A nanobody against an archaeal MPN domain, change by change

A tyrosine in a loop just past a helix is the landmark of this site, on an MPN domain-containing protein from a Nitrososphaeria archaeon. The binder is a nanobody of 114 residues. All structures and binding effects here are predictions from computer-built interfaces, not measurements.

Target sequence: MTILFSRVDLNKIIEHCWAEYPYEACGILAGLIRGEEKTVTRIYSTRNTLRSATRYQVDPEEQVRVFEEIEESRLDLIGFYHSHPSFTAQPSGIDEKHAYYPEQSYVIISLMGGEAEVRSYVWRDRFLEEAVQVVE

Starting binder: QVQLVESGGGLVQAGGSLRLSCAASGSISKIYVMGWYRQAPGKQRELVAAINTRLDPDYADSVKGRFTLSRDNAKNTVYLQMNSLKPEDTAVYYCNVRSVGSYWGQGTQVTVSS

The predicted pose of the binder on its target:
């Protein structure tokens, strides 16, 4: 299981996460799925309706619009990202309620310590870590 | 490249005040977060305070009510007003700036004597 980002797209995600600090940022990832490899080709930075340092909820109206755009573009929904402004890139119990669909990627960006650390997980009755690769 | 100019450190007696400043200059994209970390001998570097472009601050519990972080977005400068200083505040204080990358100052010594 591998999720692949371009450097440009990963930088956009990290910038969004810092722009929302100290609150959690969230967004949606789209691209192409080939077997066990997911290639992110489009990033949607979405609004967190909770304005919280420890919780997030993607704006439901925005989520509907983004899902429609992904379908119209004939892309695959790869998954979601959110940030942990003051915690490690480990999923929490709250993150489990957002992990409703199997095979989607749940990307977590820790901002703890003034640095960004990125990890990815897939939900199969629990979070399983997924390799993150970056194309320069 | 990015240059960080730190100033304002020094020696002060317990109960005293110091004001740190850090100005970012050079070839940088947008700066999202500016702030201060500190490291005492034998300890890990820890957050003191950080502030975003909307001026929402985040403070370590150990400094809340005593330290105030402010930011001038036009000058890319952050100021840390440190009041009611305690010997436990003795550390090297590092400016940190978050853009796409992370940039760190050289550090300034703050020493609080009993």
């Amino acid at each position: 299981m591998t999720i692949l980002f371009s450097r440009v797209d990963l930088n956009k995600i990290i910038e969004h996460c810092w722009a929302e600090y100290p609150y959690e940022a969230c967004g949606i990832l789209a691209g192409l799925i080939r077997g066990e490899e997911k290639t992110v080709t489009r990033i949607y930075s979405t609004r967190n309706t909770l304005r919280s340092a420890t919780r997030y909820q993607v704006d439901p109206e925005e989520q509907v619009r983004v899902f429609e755009e992904i379908e119209e573009s004939r892309l695959d929904l790869i998954g979601f990202y959110h940030s942990h402004p003051s915690f490690t890139a480990q999923p929490s119990g709250i993150d489990e309620k957002h992990a409703y669909y199997p095979e989607q990627s749940y990307v977590i960006i820790s901002l703890m310590g003034g640095e960004a650390e990125v990890r990815s997980y897939v939900w199969r009755d629990r979070f399983l870590e997924e390799a993150v690769q970056v194309v320069e | 490249q990015v240059q960080l100019v730190e100033s304002g450190g020094g020696l002060v007696q317990a109960g005293g005040s110091l004001r740190l400043s850090c100005a970012a200059s050079g070839s940088i994209s947008k700066i999202y977060v500016m702030g201060w970390y500190r490291q005492a001998p034998g300890k890990q570097r820890e957050l003191v305070a950080a502030i975003n472009t909307r001026l929402d601050p985040d403070y370590a519990d150990s400094v809340k009510g005593r330290f105030t972080l402010s930011r001038d977005n036009a000058k890319n400068t952050v100021y840390l007003q440190m009041n009611s200083l305690k010997p436990e505040d003795t550390a090297v204080y590092y400016c940190n700036v978050r853009s796409v990358g992370s940039y760190w100052g050289q550090g300034t010594q703050v020493t609080v004597s009993s």

Numbering runs sequentially along each chain, without an antibody scheme. The landmark is target Y21, which the binder meets with CDR1 and CDR2. These loops also reach the preceding target helix at E15, W18 and A19, while CDR3 and the framework meet a target loop at G113, G114 and E115. Each mutant is made from the best design so far, the current lead, and compared with it.

Mutant 1. L55G/D58N changes two CDR2 residues. L55 has no steady target contact, while D58 hydrogen-bonds to target Y21 and packs against Y21 and P22. The pair is predicted to benefit binding and becomes the current lead. N58 keeps those contacts and adds a hydrogen bond to target S86, perhaps because an amide can donate as well as accept. G55 makes no steady contact. Elsewhere, binder D56 gains packing on P22, and binder R98 loses its backbone bond to G114 and its packing on E115. Neither change can take sole credit.

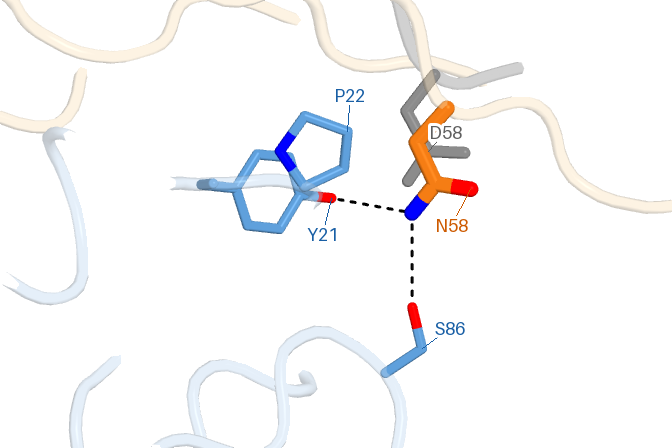
D58N beside target Y21, P22 and S86, with the old side chain gray, the new one orange and target residues blue. Each close-up shows one of several predicted models, with close polar atoms joined by dashes; some don't hold up in repeat predictions, and the text doesn't count them.

Mutant 2. V100S replaces a CDR3 valine that only grazes target N11 and E15. One would expect this variant to bind about as tightly as the current lead, which stays. Serine just brushes E15, and a bond to the target G114 backbone passes from binder S102 to R98. So marginal a contact probably contributes little.

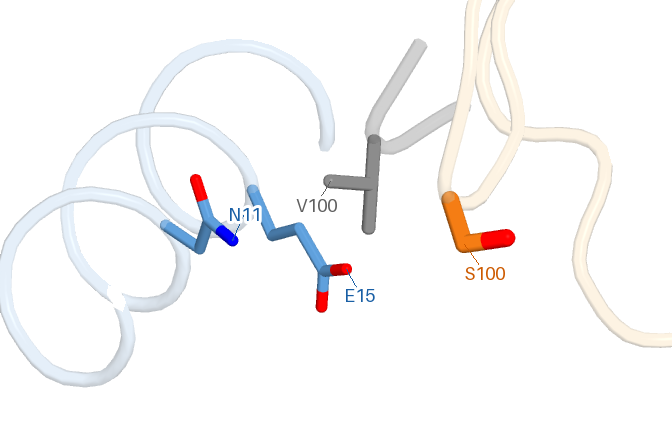
V100S with target N11 and E15.

Mutant 3. R54G/N58D removes a CDR2 arginine that hydrogen-bonds to the backbone of target A19, and reverts the asparagine that bonds to Y21 and S86. The modelled interaction is weaker than the current lead's. The A19 and S86 bonds both disappear, although binder R98 recovers its lost contacts with G114 and E115. Either missing bond could be responsible.

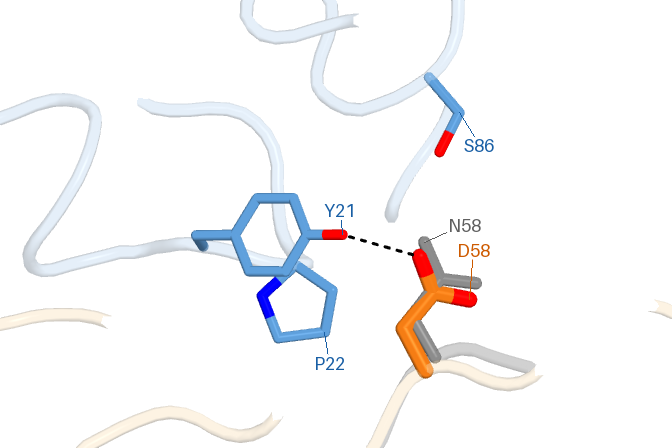
N58D with target Y21, P22 and S86.

Mutant 4. V33F enlarges a CDR1 valine that packs against target W18 and Y21. Predicted binding drops sharply, and no reliable bound arrangement emerges. A phenyl ring probably cannot fit where valine meets these aromatic side chains.

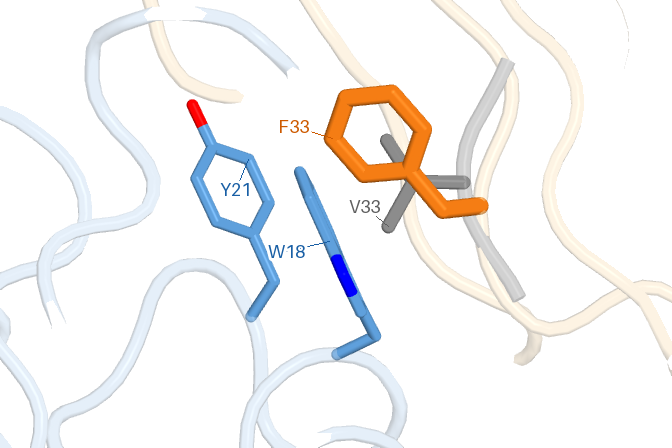
V33F with target W18 and Y21.

Mutant 5. R54I changes only the arginine that bonds to the target A19 backbone. The binder is expected to lose affinity relative to the current lead. Isoleucine finds no steady contact, and new packing of binder S102 on target E115 does not compensate. Arginine likely suits this spot because its long side chain can donate a hydrogen bond to a carbonyl at the helix end.

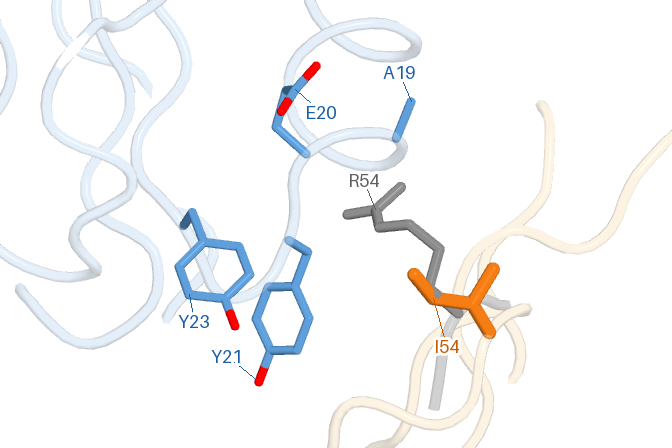
R54I with target A19, E20, Y21 and Y23.

Mutant 6. N58L puts a hydrocarbon in place of the amide that bonds to target Y21 and S86. The computed verdict is that it destabilizes binding. Leucine still packs against Y21 and P22 but forms neither bond, and binder D56 loses its packing on P22. Similar size without the polar group appears insufficient.

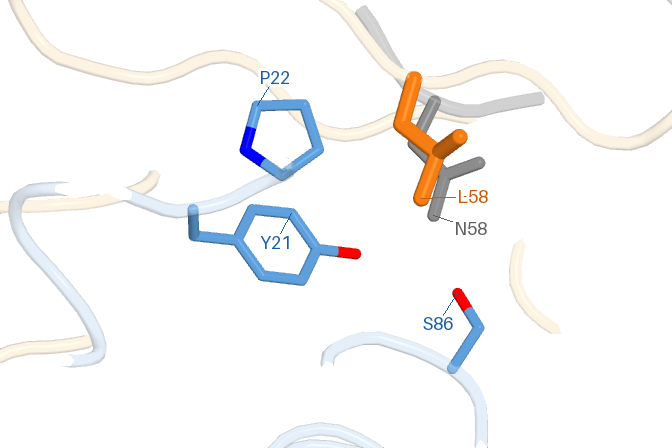
N58L with target Y21, P22 and S86.

Mutant 7. N52Q lengthens a CDR2 asparagine that hydrogen-bonds to the backbone of target Y21. The change is predicted to be strongly detrimental to binding, and the complex cannot be modelled with confidence. Since the amide is retained, the likely problem is reach: a backbone partner can do little to accommodate an extra methylene.

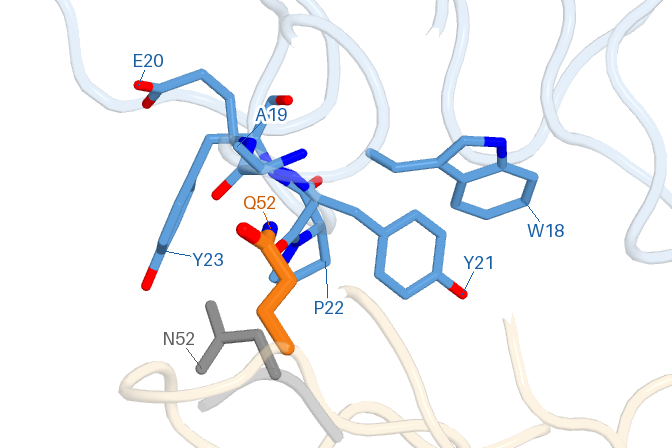
N52Q, laid onto the earlier design's pose, with target W18, A19, E20, Y21, P22 and Y23.

Mutant 8. R54Y/D56Y replaces the arginine bonded to target A19 and a CDR2 aspartate that packs against target P22 and Y23 and forms a salt bridge with R51. One would expect this variant to bind far more weakly than the current lead. Y54 has no steady contact, and Y56 keeps only the packing on Y23. The rings apparently fail to replace the lost polar contacts, though the blame cannot be divided.

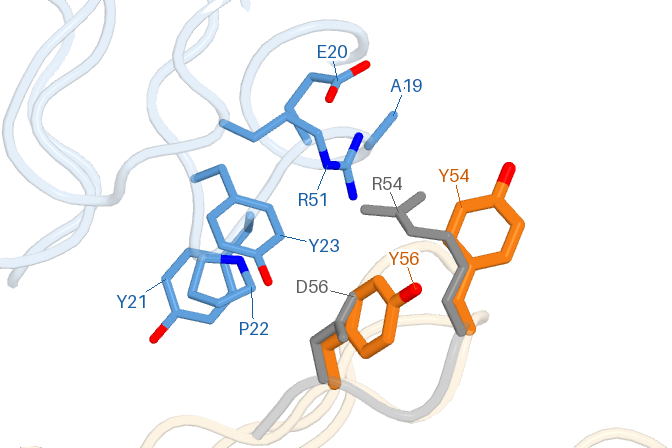
R54Y/D56Y with target A19, E20, Y21, P22, Y23 and R51.

Mutant 9. A50F enlarges a CDR2 alanine whose methyl group rests against target Y21. The predicted interaction is much weaker than the current lead's, with no trustworthy placement of the binder. Phenylalanine may take up space that Y21 needs.

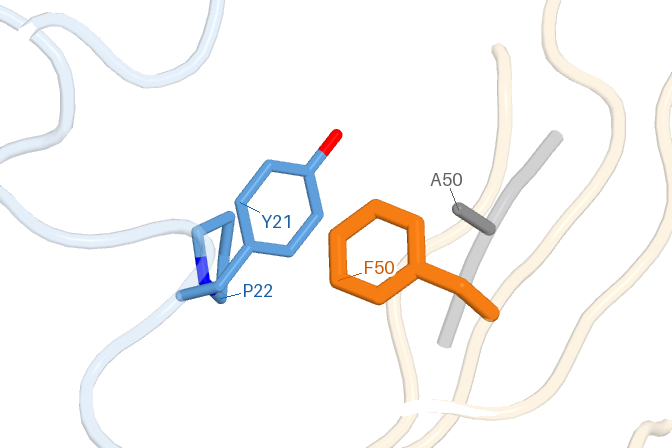
A50F with target Y21 and P22.

Mutant 10. A50V makes a smaller addition at the same contact with target Y21. Binding is again greatly reduced in the prediction, and the docking is uncertain. Together with A50F, this suggests there is little room beyond a methyl group.

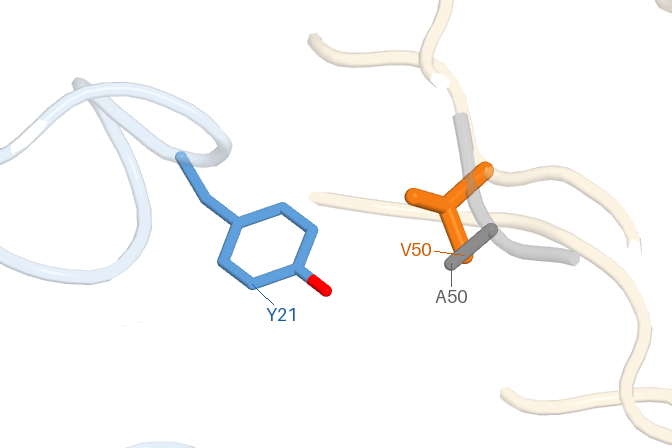
A50V with target Y21.

Mutant 11. Y32V/D56G shrinks a CDR1 tyrosine lying against target E15, W18 and A19, and removes the aspartate that meets P22, Y23 and R51. The binder is expected to show a large loss in affinity, and no dependable complex results. Stripping side chains from two parts of the interface plausibly leaves too little contact.

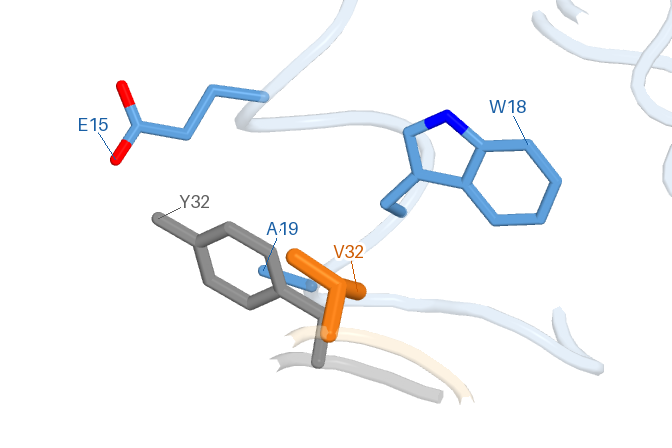
Y32V, laid onto the earlier design's pose, with target E15, W18 and A19.

Mutant 12. Y32H/V33L alters both the tyrosine on the target helix and the valine against target W18 and Y21. The pair is computed to be highly destabilizing for binding and gives no convincing pose. Histidine may cover less of the helix, or leucine may crowd the aromatic rings; this mutant cannot tell us which.

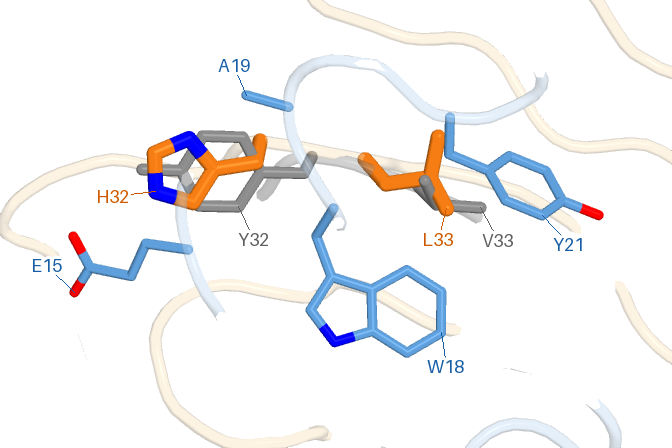
Y32H/V33L with target E15, W18, A19 and Y21.

Mutant 13. A50L/N58H changes the alanine against target Y21 and the asparagine bonded to Y21 and S86. The combination is predicted to harm binding severely, leaving the binder's position unresolved. Crowding at position 50 could explain this alone, given A50F and A50V, so we learn little about histidine at 58.

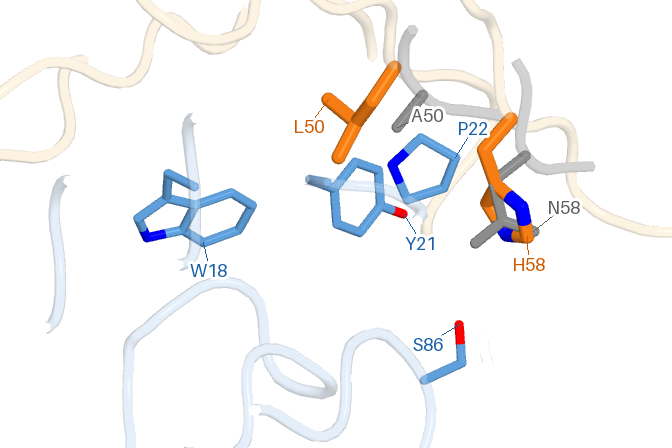
A50L/N58H with target W18, Y21, P22 and S86.

Mutant 14. V33A/R54N shortens the valine against target W18 and Y21 and the arginine bonded to A19. One would expect much weaker binding than with the current lead, and no credible arrangement is found. Alanine may leave a gap and asparagine may fall short of the backbone, but neither is tested alone.

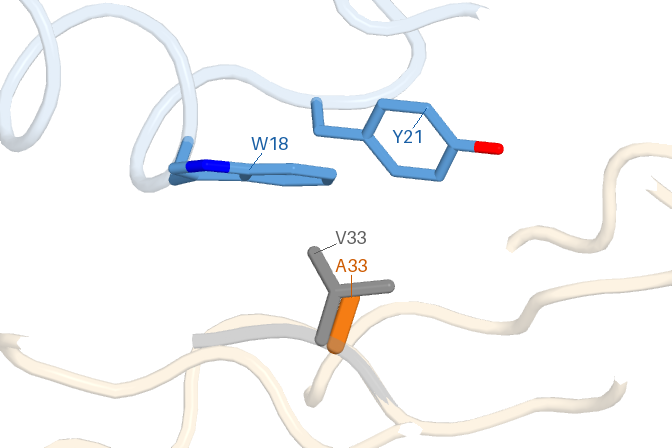
V33A with target W18 and Y21.

Mutant 15. N58Q extends the asparagine that bonds to target Y21 and S86 and packs against Y21 and P22. The modelled interaction is weaker than the current lead's. Glutamine keeps both hydrogen bonds but no longer packs on Y21, and binder D56 loses its packing on P22. Read alongside N58L, this suggests the position needs a close fit as well as polar bonds.

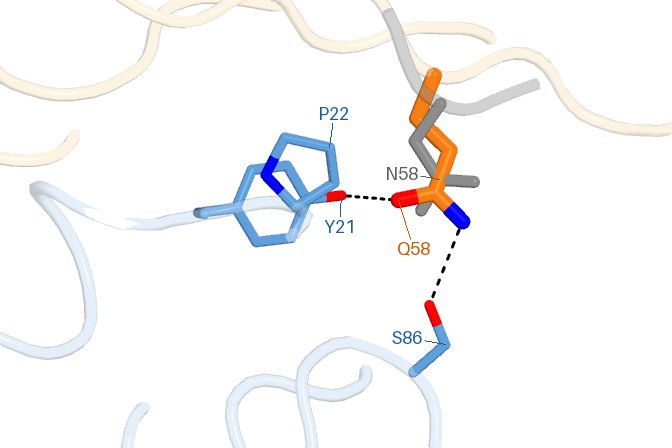
N58Q with target Y21, P22 and S86.

Mutant 16. Y32W/N58G enlarges the ring against target E15, W18 and A19 and deletes the side chain bonded to Y21 and S86. Predicted binding falls steeply, with no reliable complex to inspect. Losing the amide probably costs something, and tryptophan may also fit the helix poorly.

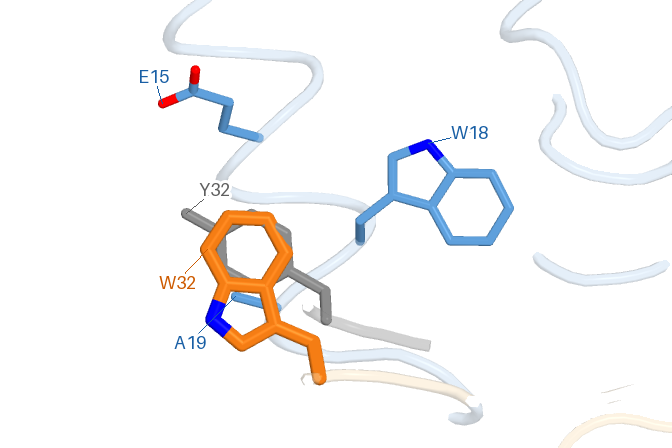
Y32W with target E15, W18 and A19.

Mutant 17. T53D puts a negative charge at a CDR2 position with no steady target contact. The binder is expected to gain affinity, and this mutant becomes the current lead. Aspartate makes no steady contact either, so the contacts do not explain the gain. An effect on the loop between binder N52 and R54 is possible but unproven.

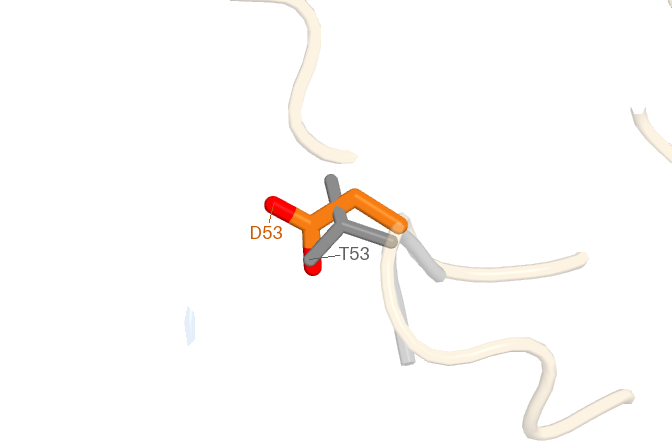
T53D, with no target residue close enough to be drawn.

Mutant 18. R98I replaces a CDR3 arginine that packs against target W18 and forms a salt bridge with E115. The change is computed to stabilize binding and is carried forward. Isoleucine keeps the W18 packing and gives up the salt bridge. A compact hydrophobic side chain may suit the tryptophan better, and salt bridges often yield little once the cost of shedding water is paid.

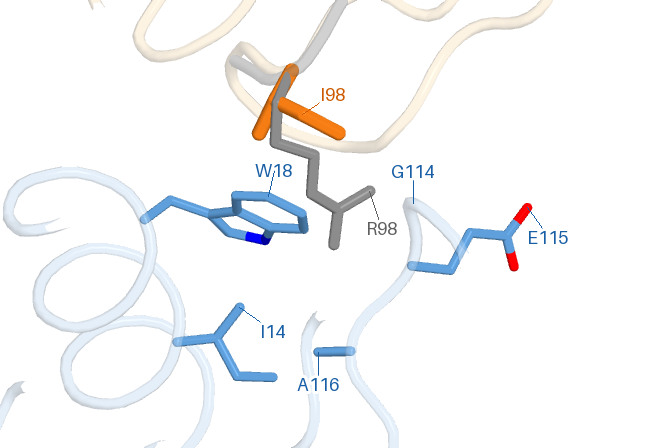
R98I with target I14, W18, G114, E115 and A116.

The best design overall carries T53D/L55G/D58N/R98I. It is predicted to bind far better than the start, with a confidently modelled interface.

Final binder: QVQLVESGGGLVQAGGSLRLSCAASGSISKIYVMGWYRQAPGKQRELVAAINDRGDPNYADSVKGRFTLSRDNAKNTVYLQMNSLKPEDTAVYYCNVISVGSYWGQGTQVTVSS

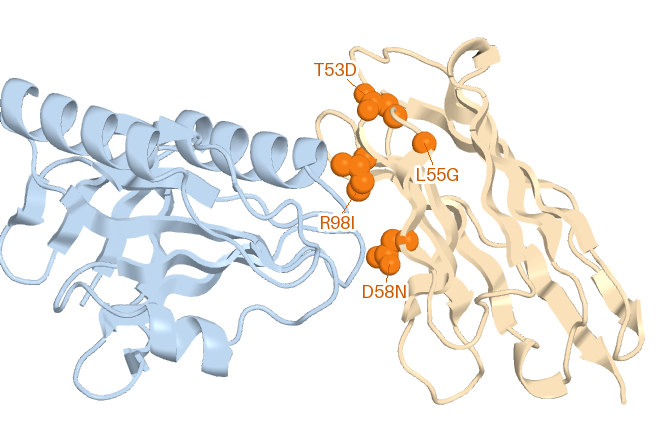
The final complex, with the target pale blue, the binder pale orange and side chains that differ from the start as orange spheres.

The predictions favor a close fit around target Y21: a tiny alanine at binder position 50, valine at 33, asparagine at 52 for the backbone bond, and asparagine at 58 to pack on the ring and bond to Y21 and S86. Along the target helix, they favor arginine at 54 for the A19 backbone and isoleucine at 98 against W18. Binder Y32 and D56 are worth keeping, though each was changed only in combination, and the final model shows D56 packing on P22 and Y23 without its R51 salt bridge. Framework Y37 and W104 and CDR3 S102 hold the target's G113 to E115 loop and remain untested.

Away from these contacts, aspartate is favored at binder position 53, glycine is accommodated at 55, and position 100 accepts valine or serine. Above all, the predictions argue against added bulk at 33 or 50, longer amides at 52 or 58, and trading the hydrogen bonds at 54 or 58 for hydrophobic side chains.